The target is gamma-crystallin S.

Target sequence: MSKTGAKISFFEDKNFQGRRYDCDCDCADFYSYLSRCNSIRVEGGTWAVERERERERAFACRCPQSGGQYKIQIFEKGDFSGQMHETTEDCPSIMEQFHMREINSCKVLEGAWIFHELPNYRGRQYLLDKKEYRKPIDWGATSPAVQSLRRIVE

Starting minibinder: PPDPNAPRLEINIPREGDRLRFRARLVRGATLAQAMRILRPVFQRPISILFLEERDGWRTYEIQ

Modelled complex:
């Protein structure tokens, strides 16, 4: 068996200096071991960090399974109204594939996704988790302009 | 046999400056999306990122 395993390291100081915390499997509340985190190094695996409690500095890290499912619904208008399209694949041009110029709401049903301001995965990027987004500000955008989107493949 | 021990993804989060930024080194198939899965939860708000420059193998991004 290969020794290639998941490993992520969190460091208090920049440039991978100072006190460190290493994970090779899922870890709840890893931030309790550090006063701050200013650099991070991934040696193996794909990792996601999650906030365990909304108003606390309680973070967990996970090594998500590869080969997960992906599904997103995009809507022309806010609050999941207007023209709707659903995809499980990357879309390099939303105008060409869906004949939409804007996305004003969306539902990420499976996986995680990136909206791109420009076609072909260019411009400003917005990371979307598995949840419902009723308007562009809910994914951090001040404009509904989204012209490509893709899966976060692990 | 530590030849594959080099890190794939390295992130520096500077605490100084006028705007929030981070630097990432992404090699051997590592992607910006993977870095953001690690960084994004630290922020208590939705964020977007914009590529600013690449120098010496490091990419600098602005967070808004």
């Amino acid at each position: 068996m290969s020794k290639t395993g998941a490993k992520i390291s969190f460091f208090e100081d920049k440039n991978f200096q100072g006190r460190r915390y290493d994970c090779d499997c899922d870890c709840a509340d890893f931030y309790s071991y550090l006063s701050r985190c200013n650099s991070i190094r991934v040696e193996g695996g794909t990792w996601a960090v999650e906030r365990e409690r909304e108003r606390e500095r309680a973070f967990a890290c996970r090594c998500p399974q590869s080969g997960g499912q992906y599904k997103i619904q995009i809507f022309e208008k806010g609050d999941f109204s207007g023209q709707m399209h659903e995809t499980t694949e990357d879309c390099p041009s939303i105008m060409e594939q869906f004949h939409m110029r804007e996305i004003n709401s969306c539902k990420v049903l499976e996986g995680a996704w990136i909206f791109h301001e420009l076609p072909n995965y260019r411009g400003r990027q917005y990371l979307l988790d598995k949840k419902e987004y009723r308007k562009p500000i809910d994914w951090g955008a001040t404009s509904p302009a989204v012209q490509s989107l893709r899966r976060i493949v692990e | 046999p530590p030849d594959p021990n080099a890190p794939r993804l390295e992130i520096n989060i500077p605490r100084e400056g006028d705007r929030l930024r981070f630097r990432a080194r992404l090699v051997r198939g590592a992607t910006l999306a993977q870095a953001m899965r690690i960084l994004r939860p630290v922020f208590q708000r939705p964020i977007s990122i914009l590529f600013l420059e690449e120098r010496d193998g490091w990419r600098t991004y602005e967070i808004q």

All structures and binding outcomes here are computational predictions, not experimental measurements.

## Trial 1: I49->A

The predicted interaction with the target benefited from I49->A, and this variant became the template. In the binder's third strand, either residue made a backbone hydrogen bond with target Q125, which needs no large side chain. Binder I11 gained packing on target I40, and L32 on target Q125, while binder R37 gained a salt bridge to target D129 but lost other contacts. The smaller alanine may have let the binder settle differently.

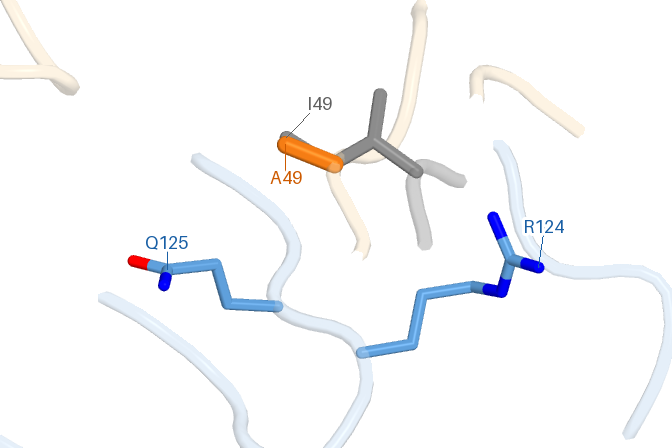
I49->A near target R124 and Q125, with the old side chain gray, the new one orange and the target blue. Only one of the repeated predictions is pictured each time, with dashes for its possible hydrogen bonds; a bond that most other predictions lack is treated as absent in the text.

## Trial 2: E10->I and L50->D

With E10->I and L50->D, predicted binding fell sharply, and no reliable pose emerged. In the first strand, E10 had packed against target F16 and R41 and formed a salt bridge with the latter, which isoleucine cannot do. Third-strand L50 had rested on target G123 and R124. This trial could not separate the two mutations.

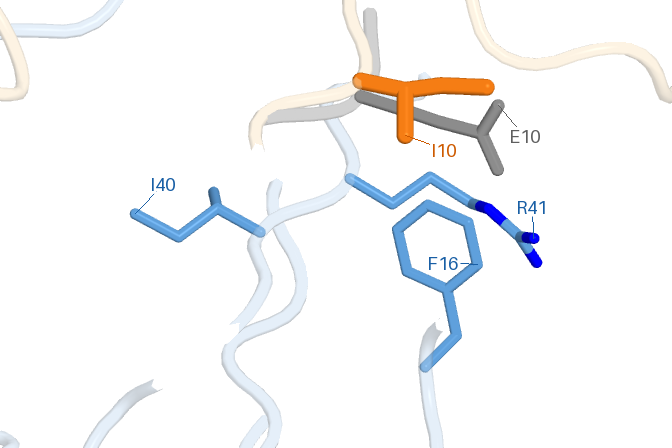
E10->I near target F16, I40 and R41.

## Trial 3: R40->Q and P41->Y

Given R40->Q and P41->Y in its helix, the binder was predicted to bind better, and both mutations joined the template. Q40 gave up arginine's salt bridge to target D129 and only grazed target L127. Y41 kept proline's packing on target V49 and F59, reached target F10 and F30, and hydrogen-bonded to the F30 backbone. An aromatic ring suits that greasy patch, and removing proline may have steadied the helix, but neither mutation was tested alone.

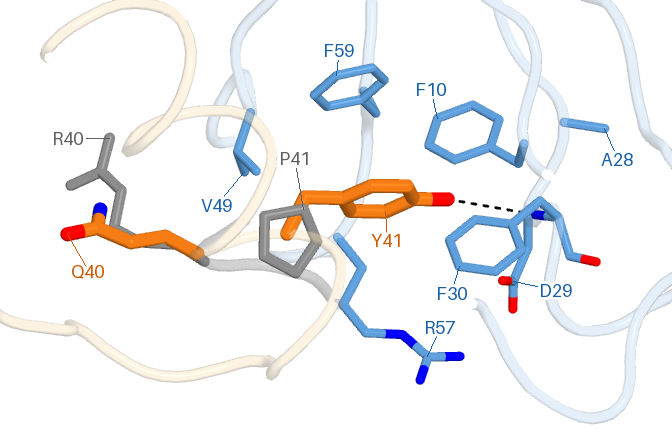
P41->Y and R40->Q, with target residues including F10, F30, V49 and F59.

## Trial 4: L9->M

The predicted affinity of the L9->M variant came out even with the template, so leucine stayed. Both first-strand residues packed on target V42 and hydrogen-bonded to it through the backbone. Methionine, another flexible hydrophobic residue, apparently did the same job.

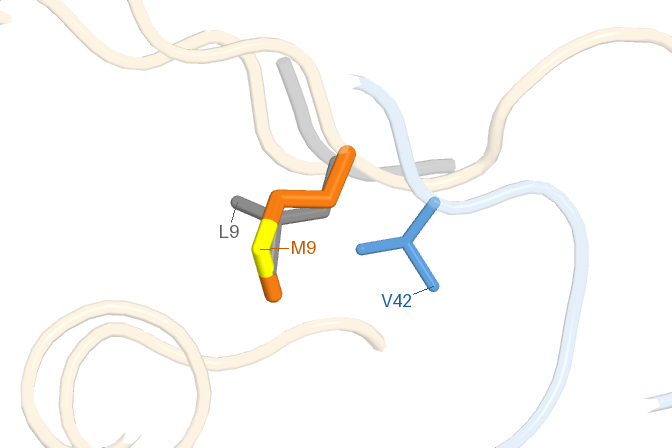
L9->M beside target V42.

## Trial 5: L50->D

The modelled interaction was essentially unaffected by L50->D, which was not kept. Aspartate lost leucine's contact with target G123 but formed a salt bridge with target R124, plausibly an even trade. That points to E10->I as the likelier problem in trial 2, although the template had changed since.

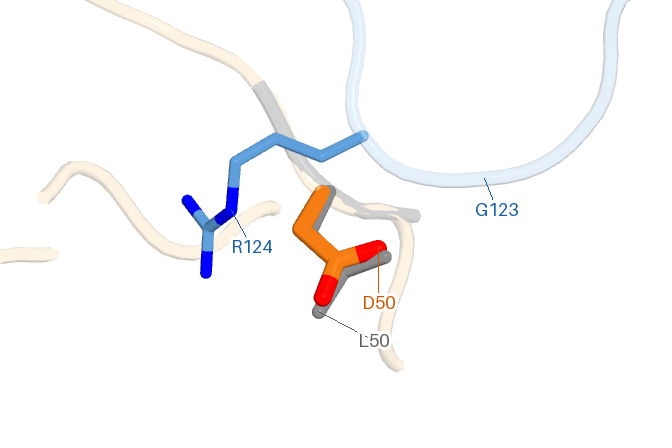
L50->D beside target G123 and R124.

## Trial 6: P1->G

With P1->G, predicted binding stayed put, and so did the template. Neither residue at the binder's N-terminal tip made steady contact with the target, so the extra flexibility probably mattered little.

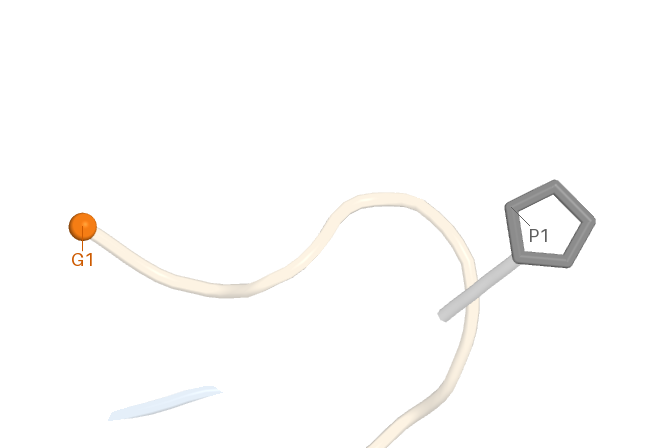
P1->G, with the old binder overlaid on the new pose and no target residue near enough to draw.

## Trial 7: L9->M and E53->R

A binder carrying L9->M and E53->R was expected to bind far worse, and was set aside without a dependable pose. Since L9->M alone had been tolerated against target V42, suspicion falls on E53->R or the combination. Third-strand E53 had no steady target contact, so the contacts do not explain the loss. Reversing its charge may have disturbed the binder itself.

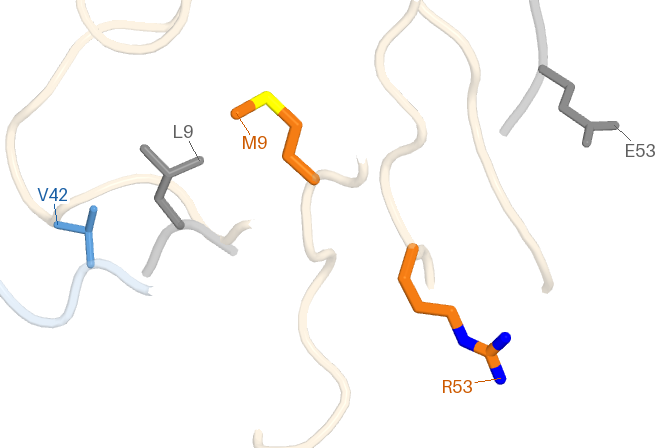
L9->M and E53->R overlaid on the template's pose, with target V42.

## Trial 8: L9->K and I63->Y

In predicted affinity, the variant with L9->K and I63->Y came out behind the template and was dropped. K9 kept the backbone bond and packing with target V42, but binder R8 lost its own backbone bond there, and binder P7 lost contact with target R41 and E43. In the fourth strand, I63 had brushed target R124, while tyrosine made no lasting contact. A charge beside hydrophobic target V42 may have loosened the strand's start, though either mutation could be responsible.

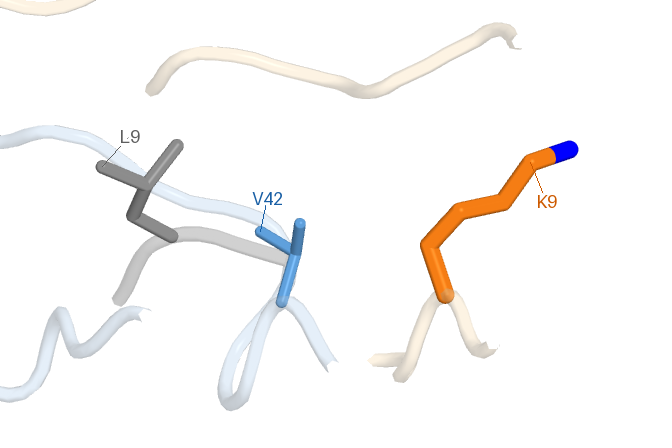
L9->K beside target V42, with the old binder overlaid on the new pose.

## Trial 9: R55->E

The predicted interaction suffered badly with R55->E, which gave no trustworthy pose and was discarded. Third-strand R55 had not steadily touched the target, so no lost contact accounts for this. Effects on the binder's fold or overall electrostatics are possible.

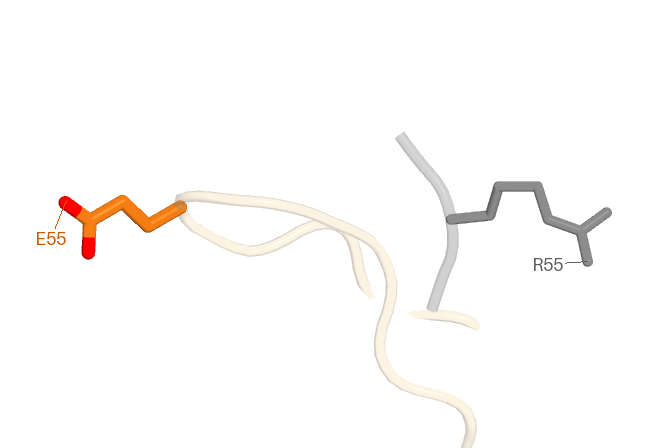
R55->E overlaid on the template's pose, with no target residue near enough to draw.

## Trial 10: Y41->A and L50->D

With Y41->A and L50->D, computed binding held level, and the template was unchanged. Of tyrosine's target partners, F10, F30, V49 and F59, alanine kept only F59. D50 again formed a salt bridge with target R124. As L50->D alone had been neutral, the ring appears dispensable, at least in this pairing. The gain in trial 3 may therefore have owed more to losing proline or to R40->Q.

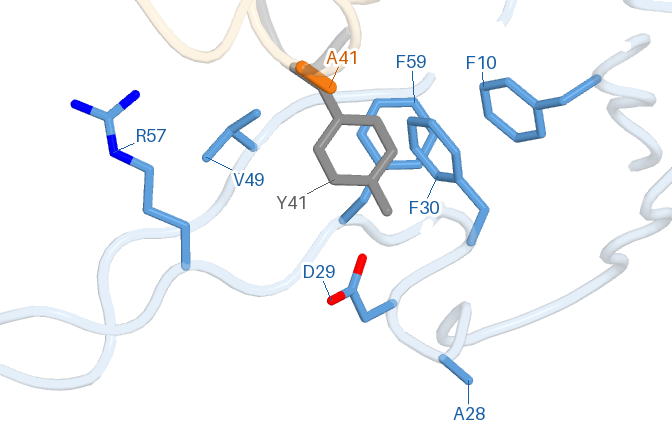
Y41->A, with target residues including F10, F30, V49 and F59.

## Trial 11: P46->A and E62->A

Given P46->A and E62->A, the binder was predicted to bind no differently, and neither was adopted. In the loop after the helix, A46 kept proline's packing on target W139 but lost target D138. In the fourth strand, A62 gave up glutamate's salt bridge and backbone hydrogen bond to target R124. Those lost contacts seem to have contributed little.

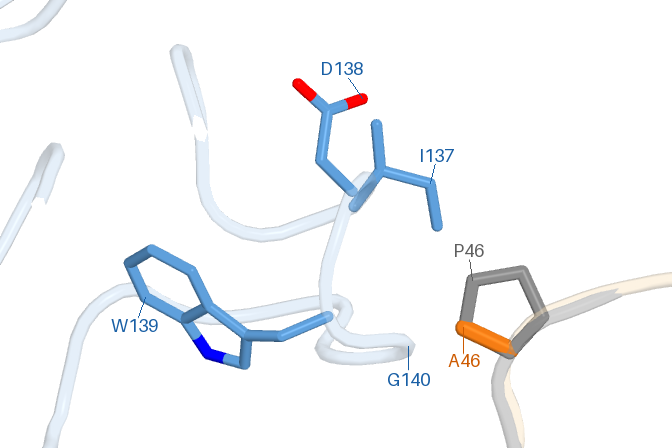
P46->A beside target I137, D138, W139 and G140.

## Trial 12: N12->D and Q44->N

The variant with N12->D and Q44->N matched the template in predicted affinity and did not replace it. First-strand D12 kept the hydrogen bond to the backbone of target N15, lost the one to its side chain, and packed on target K14. Loop residue N44 rested on target R57, which glutamine had hardly reached. These modest polar swaps may simply have balanced out.

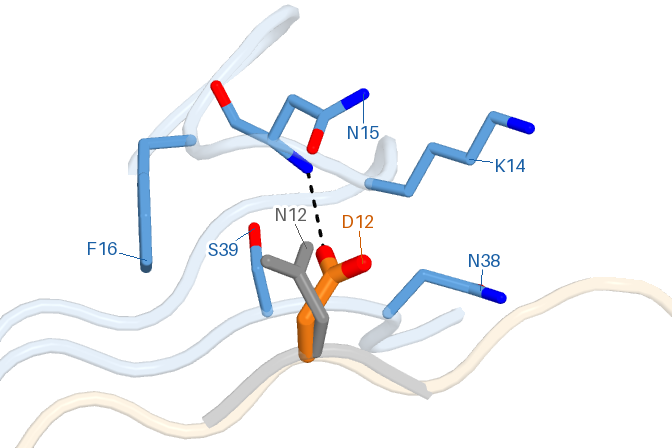
N12->D near target K14, N15 and F16.

## Trial 13: E62->D

The modelled interaction was about the same with E62->D, so glutamate stayed. The shorter acid preserved both the salt bridge and the backbone hydrogen bond to target R124. Together with trial 11, this suggests an undemanding position.

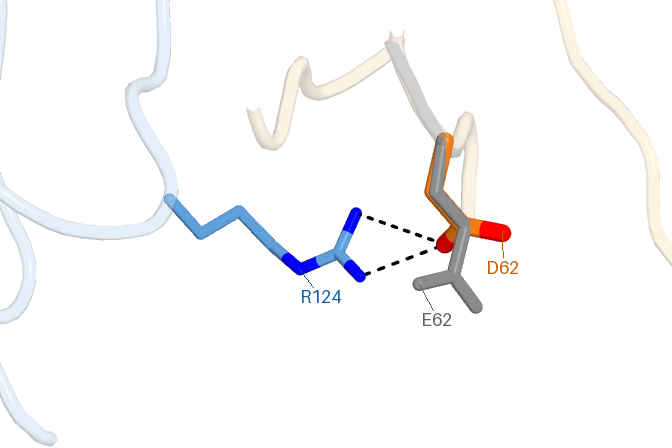
E62->D beside target R124.

## Trial 14: L9->M and Q44->E

With L9->M and Q44->E, predicted binding barely moved, and neither was carried forward. M9 again reproduced leucine's contacts with target V42. E44 turned a glancing contact with target R57 into packing and a salt bridge. The cost of stripping water from both charges may have offset their attraction.

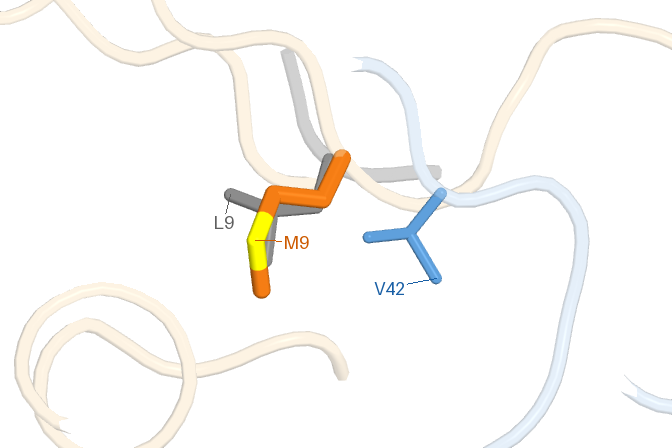
L9->M next to target V42.

## Trial 15: P7->W

A binder given P7->W was expected to bind much like the template, which was retained. Just before the first strand, proline had packed on target R41 and E43, whereas tryptophan touched only R41. The large ring apparently found no extra pocket to fill.

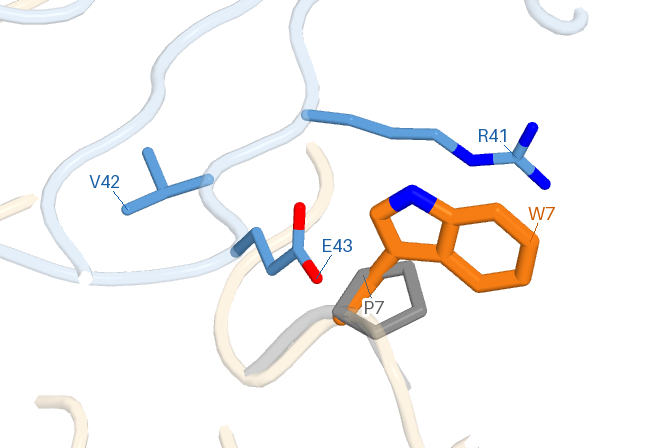
P7->W near target R41, V42 and E43.

## Trial 16: L9->P and A49->H

The predicted affinity of the variant with L9->P and A49->H came out far behind the template, and it was rejected. The pose shifted: P9 lay against target S35, and binder positions 8 and 9 both lost their backbone bonds to target V42. H49 kept the backbone bond to target Q125 and added packing and another hydrogen bond there. Proline lacks an amide hydrogen and fits strands poorly, making it the likelier cause, though histidine's bulk may have contributed.

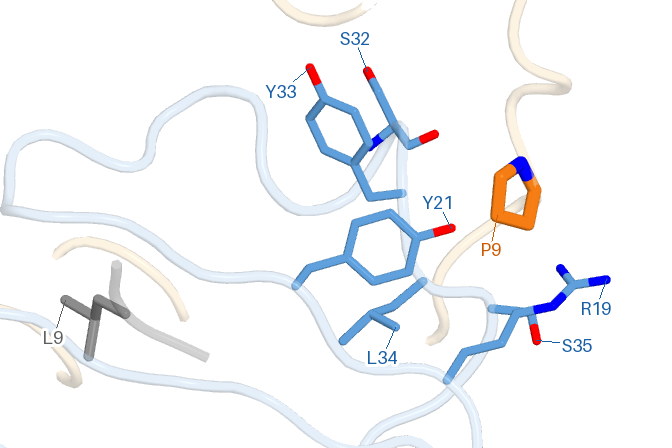
L9->P near target residues including Y33, L34 and S35, with the old binder overlaid on the new pose.

## What this target wants

The best design came from trial 3 and carried I49->A, R40->Q and P41->Y. It was predicted to bind far better than the start, with a confidently modelled interface.

Final sequence: PPDPNAPRLEINIPREGDRLRFRARLVRGATLAQAMRILQYVFQRPISALFLEERDGWRTYEIQ

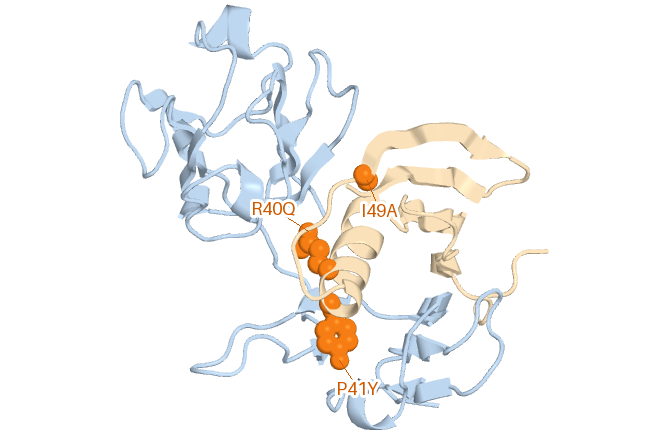
The final complex, with the target pale blue, the binder pale orange and the mutated side chains as orange spheres.

The predictions favor an intact first strand, with binder residues 8, 9, 11 and 13 pairing through their backbones with target V42, I40 and N38. Position 9 suited leucine or methionine, while variants containing lysine or proline there fared worse. Glutamate at 10, facing target R41, looks worth keeping. At the other strand pairing, with target Q125, small alanine was preferred to isoleucine at binder position 49.

In the helix, the predictions favor glutamine at 40 together with tyrosine at 41, although alanine at 41 seemed tolerable. Binder I38, Y41 and V42 covered the hydrophobic patch around target I8, F10, F30 and F59, and binder R37 paired with target D129 and E154. Binder positions 37, 38 and 42 were never varied, so their preferences remain untested.

New salt bridges to target R57 or R124 and extra bulk at binder position 7 brought no predicted gain. Charge reversal is best avoided at binder position 55, and probably at 53, even though neither steadily touched the target.